# Shaping a minibinder for a polysaccharide deacetylase

A tryptophan sits in a loop at the site we are studying, with a greasy helix and basic side chains nearby. The target is a polysaccharide deacetylase family protein from Bacteroidota, possibly a single domain of it, and the binder is a 63-residue miniprotein. Every structure and outcome here comes from computation, and none was measured at the bench.

Target sequence: MFRTPFILPLFFPALTWRVNTIEKELFLTFDDGPIPGPTEFVLETLKKFDAKATFFCIGDNIKKYPEIARRIITDNHLIANHTFNHLKGWGTSTEKYVSNVALCKKEIDDLFRPSIQGQSGQRLVASEKNLFRPPYGRIRSKQIKALTDNYKIVMWDVLTSDYSKSLSPEKCLRGTIDAVRSGSIIVFHDSLKAERNMTYALPRCLEHFSDLGFKFKALSNSQL

Starting binder: MSYLLDDDDGDISMEDFVRRVEPFARSLEELIEFLRAILEVQEYHGDPEGIAEAARRLWRERR

Predicted starting complex, target first:
């Protein structure tokens, strides 16, 4: 199943699942980067379509590949938090989880030192919150409570399943297209595991919805 | 109801969890799908098969 069941927003109203809009707008998101190869492919492909997106990055990968992380910023995408070590909330104490999120925040903040500053879209006004997505979508109630003061916790409306070894690239594409609707937050993975399916599906999704008049935007606090 | 079963917030019974979800489902298959989707987000310390069994029992009682 590609579309998030409606029961999830009802049972988890503190989490963000979809953008509430009547406009033809889609919100591509990429988990698990930056990684040489997959992330660079995504950046080049998005540029061809004048599309902007949100990248939920692993802090350890930002530390390893800061030049790719800076390209996300200089190409006017949103860089966002996916923990430092890709921790799931399950089996992790709230204290350890929040600390790991904070370590990732530090890596992201370090990208905005004065020598690399000058980009819009990542600067926050006083009332805005950073974006965070829990790895695997797995998070405990106390972790939500501990994070929501400083983060908007972003889930999804459409999971492309691009990491699946059992789905063909064409089934990944078709399932995604059939599930997408206006305001969808869509998850791809800029990872080696997803590379086969993602590199097939992403450009074809972009073409399909561009032909239908959709715009691809980075997430913003004003729309969330 | 904003939170489900986990050890940080206090427990609701398996039957109460199923009862809260059942009105939204149009079939037993959909009920089980909804219950399992919720448990993919929130940690559950019990037996997931117990949730499906309680769902089947509650659905039969209603029908």
């Amino acid at each position: 199943m590609f579309r998030t069941p409606f029961i999830l927003p009802l049972f988890f109203p503190a989490l963000t699942w979809r953008v509430n809009t009547i406009e033809k707008e889609l919100f591509l998101t990429f988990d698990d980067g930056p990684i040489p190869g997959p992330t660079e492919f995504v950046l080049e492909t998005l540029k061809k379509f004048d599309a902007k997106a949100t990248f939920f990055c692993i802090g350890d990968n930002i530390k390893k590949y800061p030049e790719i992380a800076r390209r996300i910023i200089t190409d006017n995408h949103l860089i966002a938090n996916h923990t430092f070590n890709h921790l799931k909330g399950w089996g992790t104490s709230t204290e350890k989880y929040v600390s790991n999120v904070a370590l990732c925040k530090k890596e992201i903040d370090d990208l905005f030192r004065p020598s690399i500053q000058g980009q819009s879209g990542q600067r926050l006004v006083a009332s805005e919150k950073n974006l965070f997505r829990p790895p695997y979508g797995r998070i405990r109630s106390k972790q939500i409570k501990a994070l929501t003061d400083n983060y908007k916790i972003v889930m999804w409306d459409v999971l492309t399943s691009d990491y699946s070894k059992s789905l063909s690239p064409e089934k990944c594409l078709r399932g995604t297209i059939d599930a997408v609707r206006s305001g969808s937050i869509i998850v791809f993975h800029d990872s080696l595991k997803a590379e086969r399916n993602m590199t097939y599906a992403l450009p074809r999704c972009l073409e399909h919805f561009s032909d239908l008049g959709f715009k691809f935007k980075a997430l913003s606090n004003s729309q969330l | 109801m904003s939170y489900l079963l986990d050890d940080d917030d206090g427990d609701i019974s398996m039957e109460d969890f199923v009862r809260r979800v059942e009105p939204f489902a149009r079939s037993l298959e959909e009920l089980i799908e909804f219950l399992r989707a919720i448990l993919e987000v929130q940690e559950y310390h019990g037996d997931p098969e117990g949730i499906a069994e309680a769902a089947r029992r509650l659905w039969r009682e209603r029908r």

Each variant is made from the current lead, the best design so far, and compared with it. All changes are to the binder.

## 1. What happens with Leu4Pro and Met14Pro?

The variant is predicted to bind more tightly and becomes the current lead. Leu4, in the binder's opening loop, rested on target Phe11, whereas proline makes no lasting contact. Position 14, in the first helix, stays clear of the target either way. Binder Asp8 and Gln42 also give up contacts with target Lys142 and Ser141, respectively.

The contacts do not explain the gain. Proline restricts the backbone, so one or both changes may favor a useful shape.

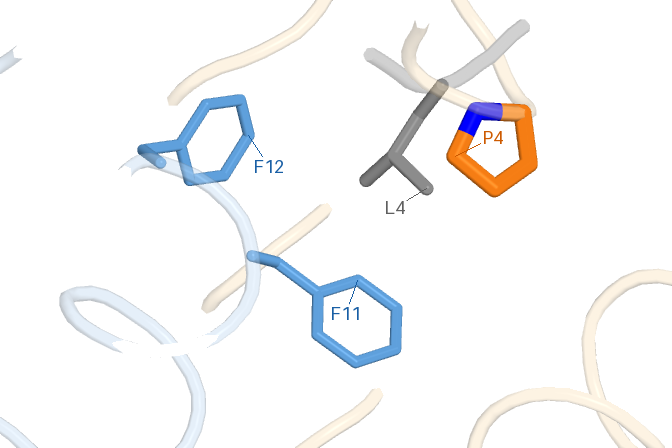
Leu4Pro beside target Phe11 and Phe12, with the old side chain gray, the new one orange and target residues blue. These views use one predicted model apiece and draw its polar contacts as dashes; some don't hold up in repeat predictions, and the text doesn't count them.

## 2. How do Ser2Ala, Tyr3Lys, Gln42His and Ile51Val fare?

Together they are expected to enhance affinity, and all are carried forward. In the opening loop, Ala2 settles against target Leu10 and Phe11, where serine had no steady partner. Lys3 only grazes target Phe11, giving up tyrosine's packing on Phe12, Ser141 and Ile144. His42, just past the second helix, touches target Phe12 more lightly than glutamine did, and position 51 in the third helix remains out of contact.

Binder Pro4 now meets target Pro13, while binder Leu5 packs on target Phe11 and hydrogen-bonds to it, backbone to backbone. This reseating of the loop plausibly outweighs the hydrogen bonds lost at binder Asp6 and Val41.

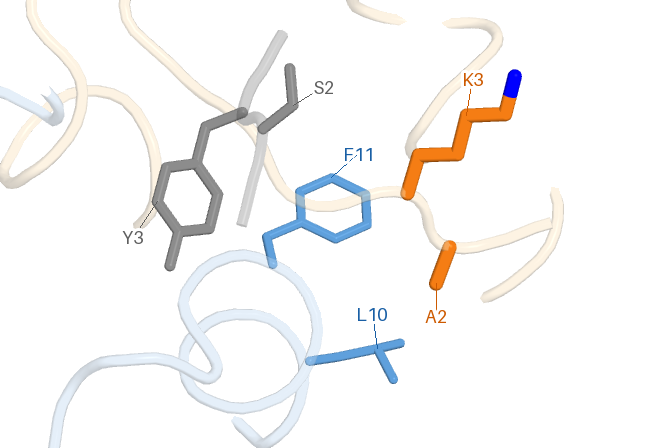
Tyr3Lys and Ser2Ala near target Leu10 and Phe11, with the old binder laid onto the new pose.

## 3. What about Asp6Thr with Gly10Ala?

This pair is predicted to stabilize the complex and joins the current lead. Asp6 only brushed target Ser141, while threonine, with its methyl group, packs against it. Position 10, in the same loop, has no steady contact before or after, though alanine may reduce flexibility. Either change could be responsible.

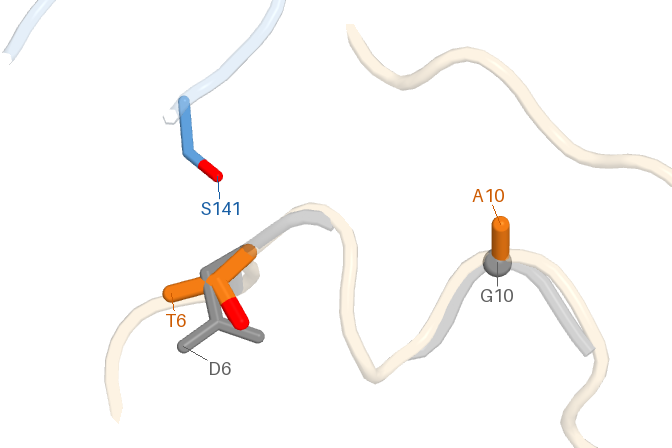
Asp6Thr and Gly10Ala, shown with target Ser141.

## 4. Where do Lys3Phe, Thr6Asp, Phe34Tyr and Glu43Asp take us?

The variant underperforms badly in silico, so the lead stands. Phe3 gains packing on target Leu10 and Phe11, but binder Ala2 and Leu5 lose their packing and backbone bond, respectively, to that same Phe11. Asp6 again barely reaches target Ser141. Tyr34, in the second helix, still lies on target Pro5, Phe6 and Ile7, and Asp43, in the following loop, keeps the salt bridge to target Arg140.

The disturbed opening loop is one suspect, and a hydroxyl on a nonpolar patch is another.

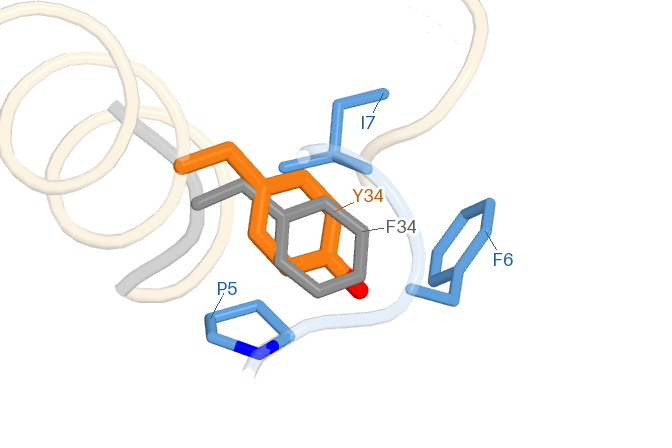
Phe34Tyr against target Pro5, Phe6 and Ile7.

## 5. What follows from Leu5Tyr and Val41Tyr?

Predicted binding is far weaker, and neither change is kept. Tyr5 loses leucine's packing on target Phe11 and Phe12, along with the backbone bond. At the end of the second helix, Val41 packed on target Leu8 and Phe12 and hydrogen-bonded through its backbone to target Trp90. Tyrosine keeps the packing and reaches target Gly137, Met155 and Trp156, but forfeits that bond. The longer reach apparently cannot repay these losses.

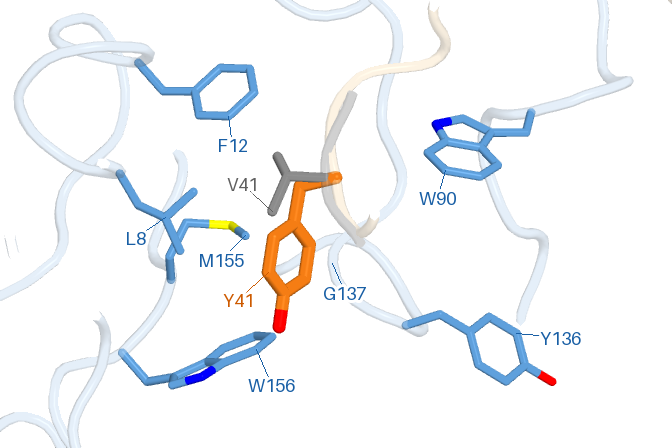
Val41Tyr among target Leu8, Phe12, Trp90, Tyr136, Gly137, Met155 and Trp156.

## 6. And Leu5Trp with Glu33Met?

Predicted affinity is essentially unchanged, and we keep the current lead. Trp5 preserves both the packing on target Phe11 and Phe12 and the backbone bond, so bulk alone seems not to explain the previous variant. Met33, in the second helix, lies on target Met1 and Pro5, where glutamate scarcely touched Met1. Binder Asp7 gains a salt bridge to target Arg140 as binder Thr6 leaves target Ser141, with no net benefit.

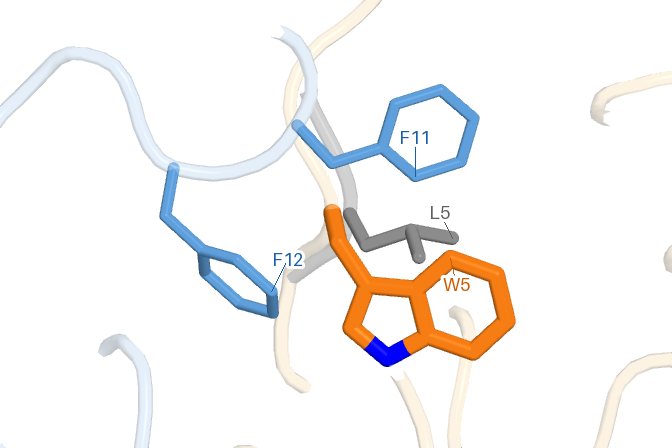
Leu5Trp beside target Phe11 and Phe12.

## 7. What comes of Arg20Lys and Val41Ala?

The pair is predicted to destabilize the complex severely and is dropped. No reliable pose emerges, so we can reason only from the old contacts. Arg20, in the first helix, just skimmed target Phe11, and lysine retains its charge. Val41 lay against target Leu8 and Phe12, and alanine would cover less of them, making it the likelier cause.

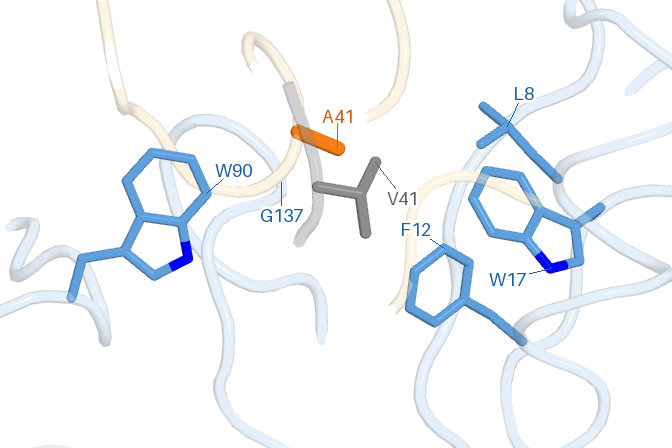
Val41Ala near target Leu8, Phe12, Trp17, Trp90 and Gly137, with the variant laid onto the earlier design's pose.

## 8. How does the binder respond to Ala2Ser and Ala37Glu?

These changes are expected to reduce affinity sharply, leaving the lead in place. Ser2 lets go of target Leu10 and Phe11. In the second helix, Ala37 fitted against target Pro5 and Leu8; glutamate keeps only Pro5, and neighboring binder Ile38 loses Leu8 too. Both changes bring polar groups to greasy surfaces, which probably costs water contacts without offering a bonding partner.

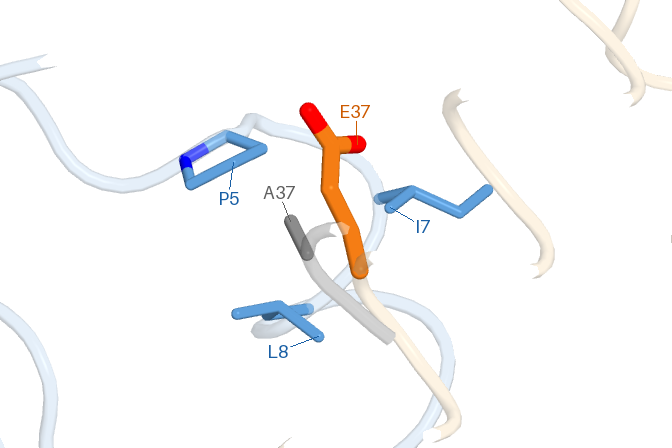
Ala37Glu with target Pro5, Ile7 and Leu8.

## 9. What do Arg20Gln and Glu33Met do?

The variant is predicted to bind worse and is set aside. Gln20, like arginine, hardly touches target Phe11, and Met33 packs on target Pro5. Elsewhere, binder Leu5 loses its backbone bond to target Phe11 and its packing on Phe12. Since Met33 appeared in variant 6 without net harm, suspicion leans toward Arg20Gln, perhaps acting indirectly on the opening loop.

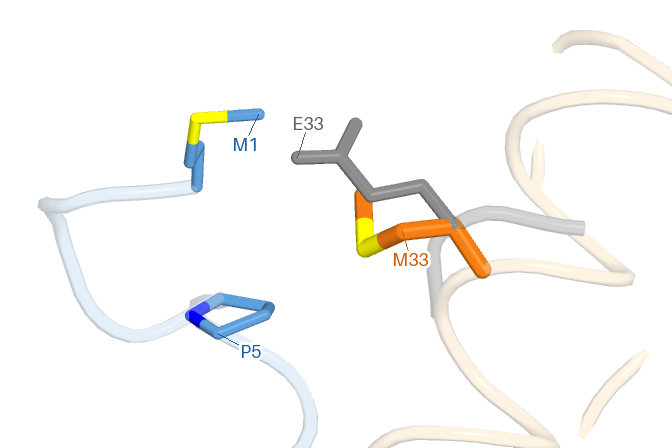
Glu33Met near target Met1 and Pro5.

## 10. What is the effect of Asp7Ile and Phe34Leu?

In silico, this variant underperforms by a wide margin, and the lead holds. Asp7, in the opening loop, packed on target Arg140 and Ser141 and hydrogen-bonded to the Ser141 side chain and the backbone of Ser141 and Lys142. Isoleucine has no polar side chain for such bonds and lies on target Phe11 instead. Leu34 retains target Phe6 and Ile7 but misses Pro5. Losing the polar anchor is probably the heavier cost.

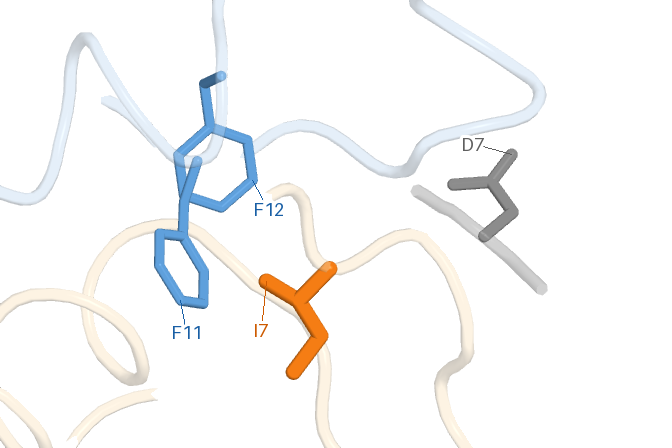
Asp7Ile with target Phe11 and Phe12, the old binder laid onto the new pose.

## 11. What if we combine Pro4Arg, Leu5Asp, Asp7Glu and Ile38Met?

The combination is predicted to bind much more weakly and goes no further. Arg4 leaves target Pro13, and Asp5 leaves target Phe11 and Phe12. Glu7 has aspartate's charge, yet only brushes target Ser141 and Lys142, suggesting that length matters here too. Met38, in the second helix, keeps isoleucine's contacts with target Ile7, Phe11 and Phe12 but loses Leu8. With so much of the loop detached, we cannot apportion the blame.

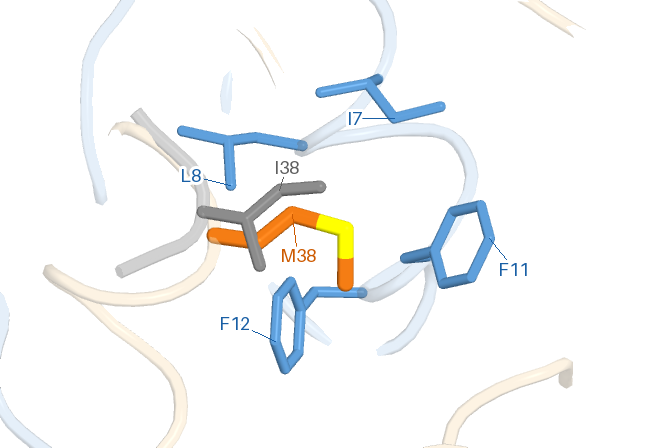
Ile38Met among target Ile7, Leu8, Phe11 and Phe12.

## 12. How do Phe24Ile and Val41Phe compare with the lead?

They are predicted to destabilize the complex greatly, and both are discarded. Phe24, in the first helix, spanned target Phe6, Ile7, Leu10 and Phe11; isoleucine covers only Phe6 and Ile7. Phe41 keeps valine's contacts and adds target Trp17, Gly137 and Met155, while binder Thr6 and Asp7 loosen their hold on target Ser141. The larger side chain may shift the binder, though the reduced coverage at position 24 could also explain the result.

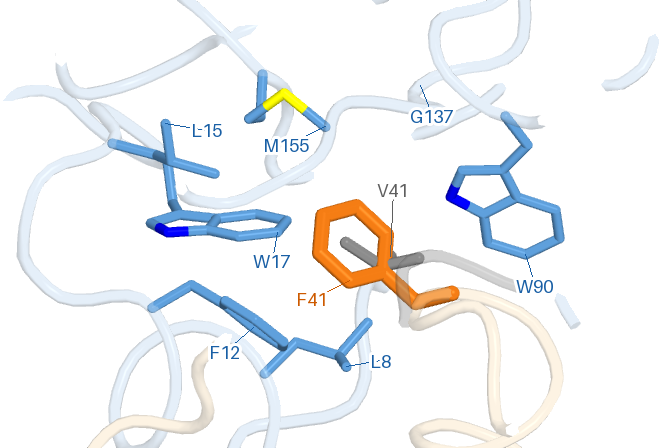
Val41Phe amid target Leu8, Phe12, Leu15, Trp17, Trp90, Gly137 and Met155.

## 13. What should we expect from Leu5Val and Glu43Arg?

Affinity is expected to fall steeply, so the lead is unchanged. Val5 maintains leucine's packing and backbone bond. Arg43 still lies on target Trp90 and adds a hydrogen bond to its backbone, but replaces the salt bridge to target Arg140 with a close approach of positive charges. That repulsion is the most natural explanation.

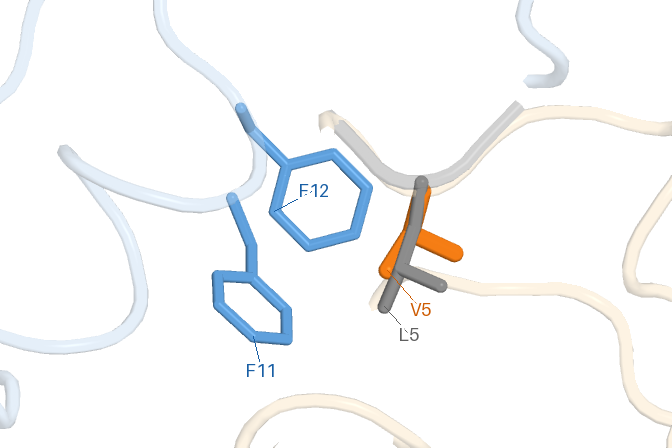
Leu5Val beside target Phe11 and Phe12.

## 14. How about Asp7Arg with Glu43Asp?

This variant is predicted to bind far worse and is not taken forward. Arg7 packs on target Lys142 but loses aspartate's hydrogen bonds, and binder Leu5 and Thr6 lose contacts as well. Asp43 preserves the packing on target Trp90 and the bridge to Arg140. That points to position 7, where a long cation seems poorly suited to a basic loop.

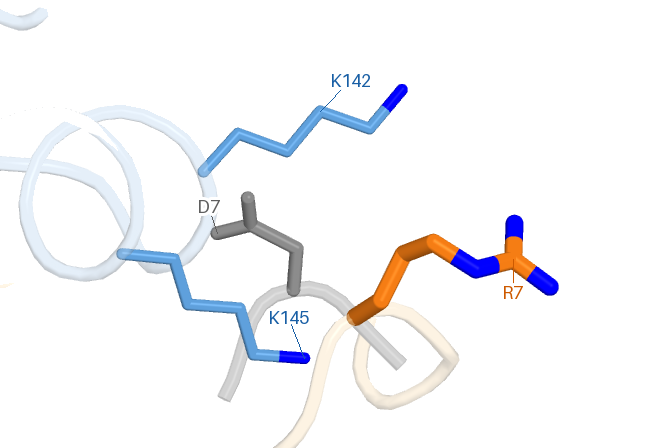
Asp7Arg near target Lys142 and Lys145, with the old binder laid onto the new pose.

## 15. What do Phe24His and Glu43Tyr bring?

The variant performs about level with the lead in silico and does not replace it. His24 still covers target Phe6, Ile7 and Leu10, though not Phe11. Tyr43 packs on target Trp90 and Arg140 without a salt bridge, while binder Asp7 picks one up with Arg140. Binder Val41 loses its bond to target Trp90. That bond and a negative charge at position 43 therefore both appear dispensable in this setting.

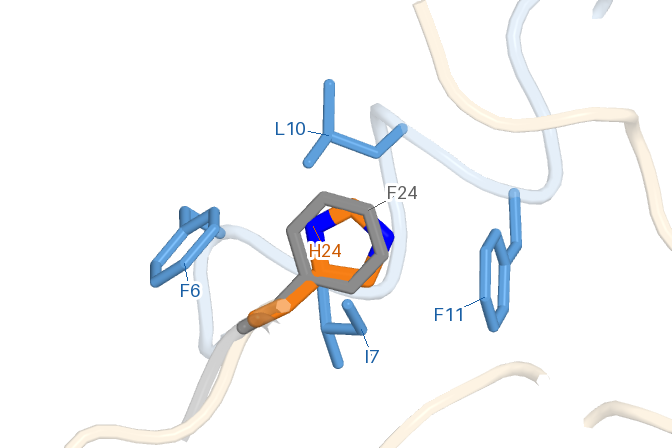
Phe24His against target Phe6, Ile7, Leu10 and Phe11.

## Which design comes out ahead?

Variant 3 is the best overall, carrying Ser2Ala, Tyr3Lys, Leu4Pro, Asp6Thr, Gly10Ala, Met14Pro, Gln42His and Ile51Val. It is predicted to bind far better than the start, with a confidently modelled interface.

Final binder: MAKPLTDDDADISPEDFVRRVEPFARSLEELIEFLRAILEVHEYHGDPEGVAEAARRLWRERR

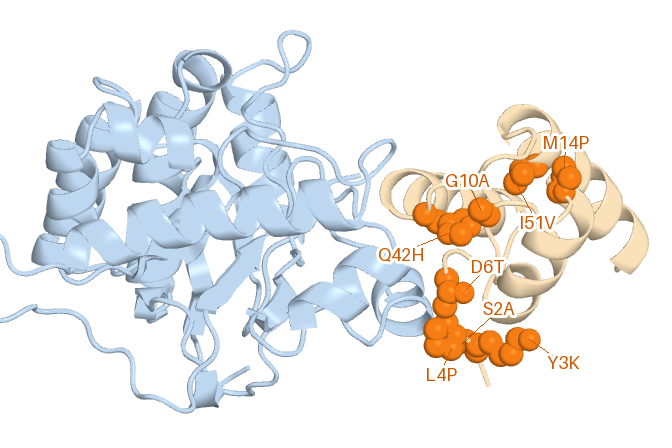
The final complex, with the target pale blue, the binder pale orange and side chains that differ from the start as orange spheres.

## What does this target want from a binder?

Because changes always came in groups, the lessons for single positions are inferences. The predictions favor nonpolar cover for the target's stretch from Pro5 to Phe12, supplied by binder Val21, Phe24, Phe34, Ala37, Ile38 and Val41. They favor a ring at position 24, phenylalanine at 34, a small side chain at 37 and valine at 41, where smaller and larger replacements all came with large predicted losses.

In the binder's opening loop, they favor Ala2 and Pro4 against the target's nonpolar surface, and a hydrophobic residue at position 5 that preserves the backbone bond to target Phe11. The target's basic loop calls for Thr6 beside Ser141, the short Asp7 for hydrogen bonding, and Glu40 opposite Arg138. Glutamate, or perhaps tyrosine, suits position 43 by target Trp90 and Arg140.

The predictions argue against positive charge at binder positions 7 and 43, acidic side chains at 5 and 37, and extra packing that comes at the cost of the opening loop's hold.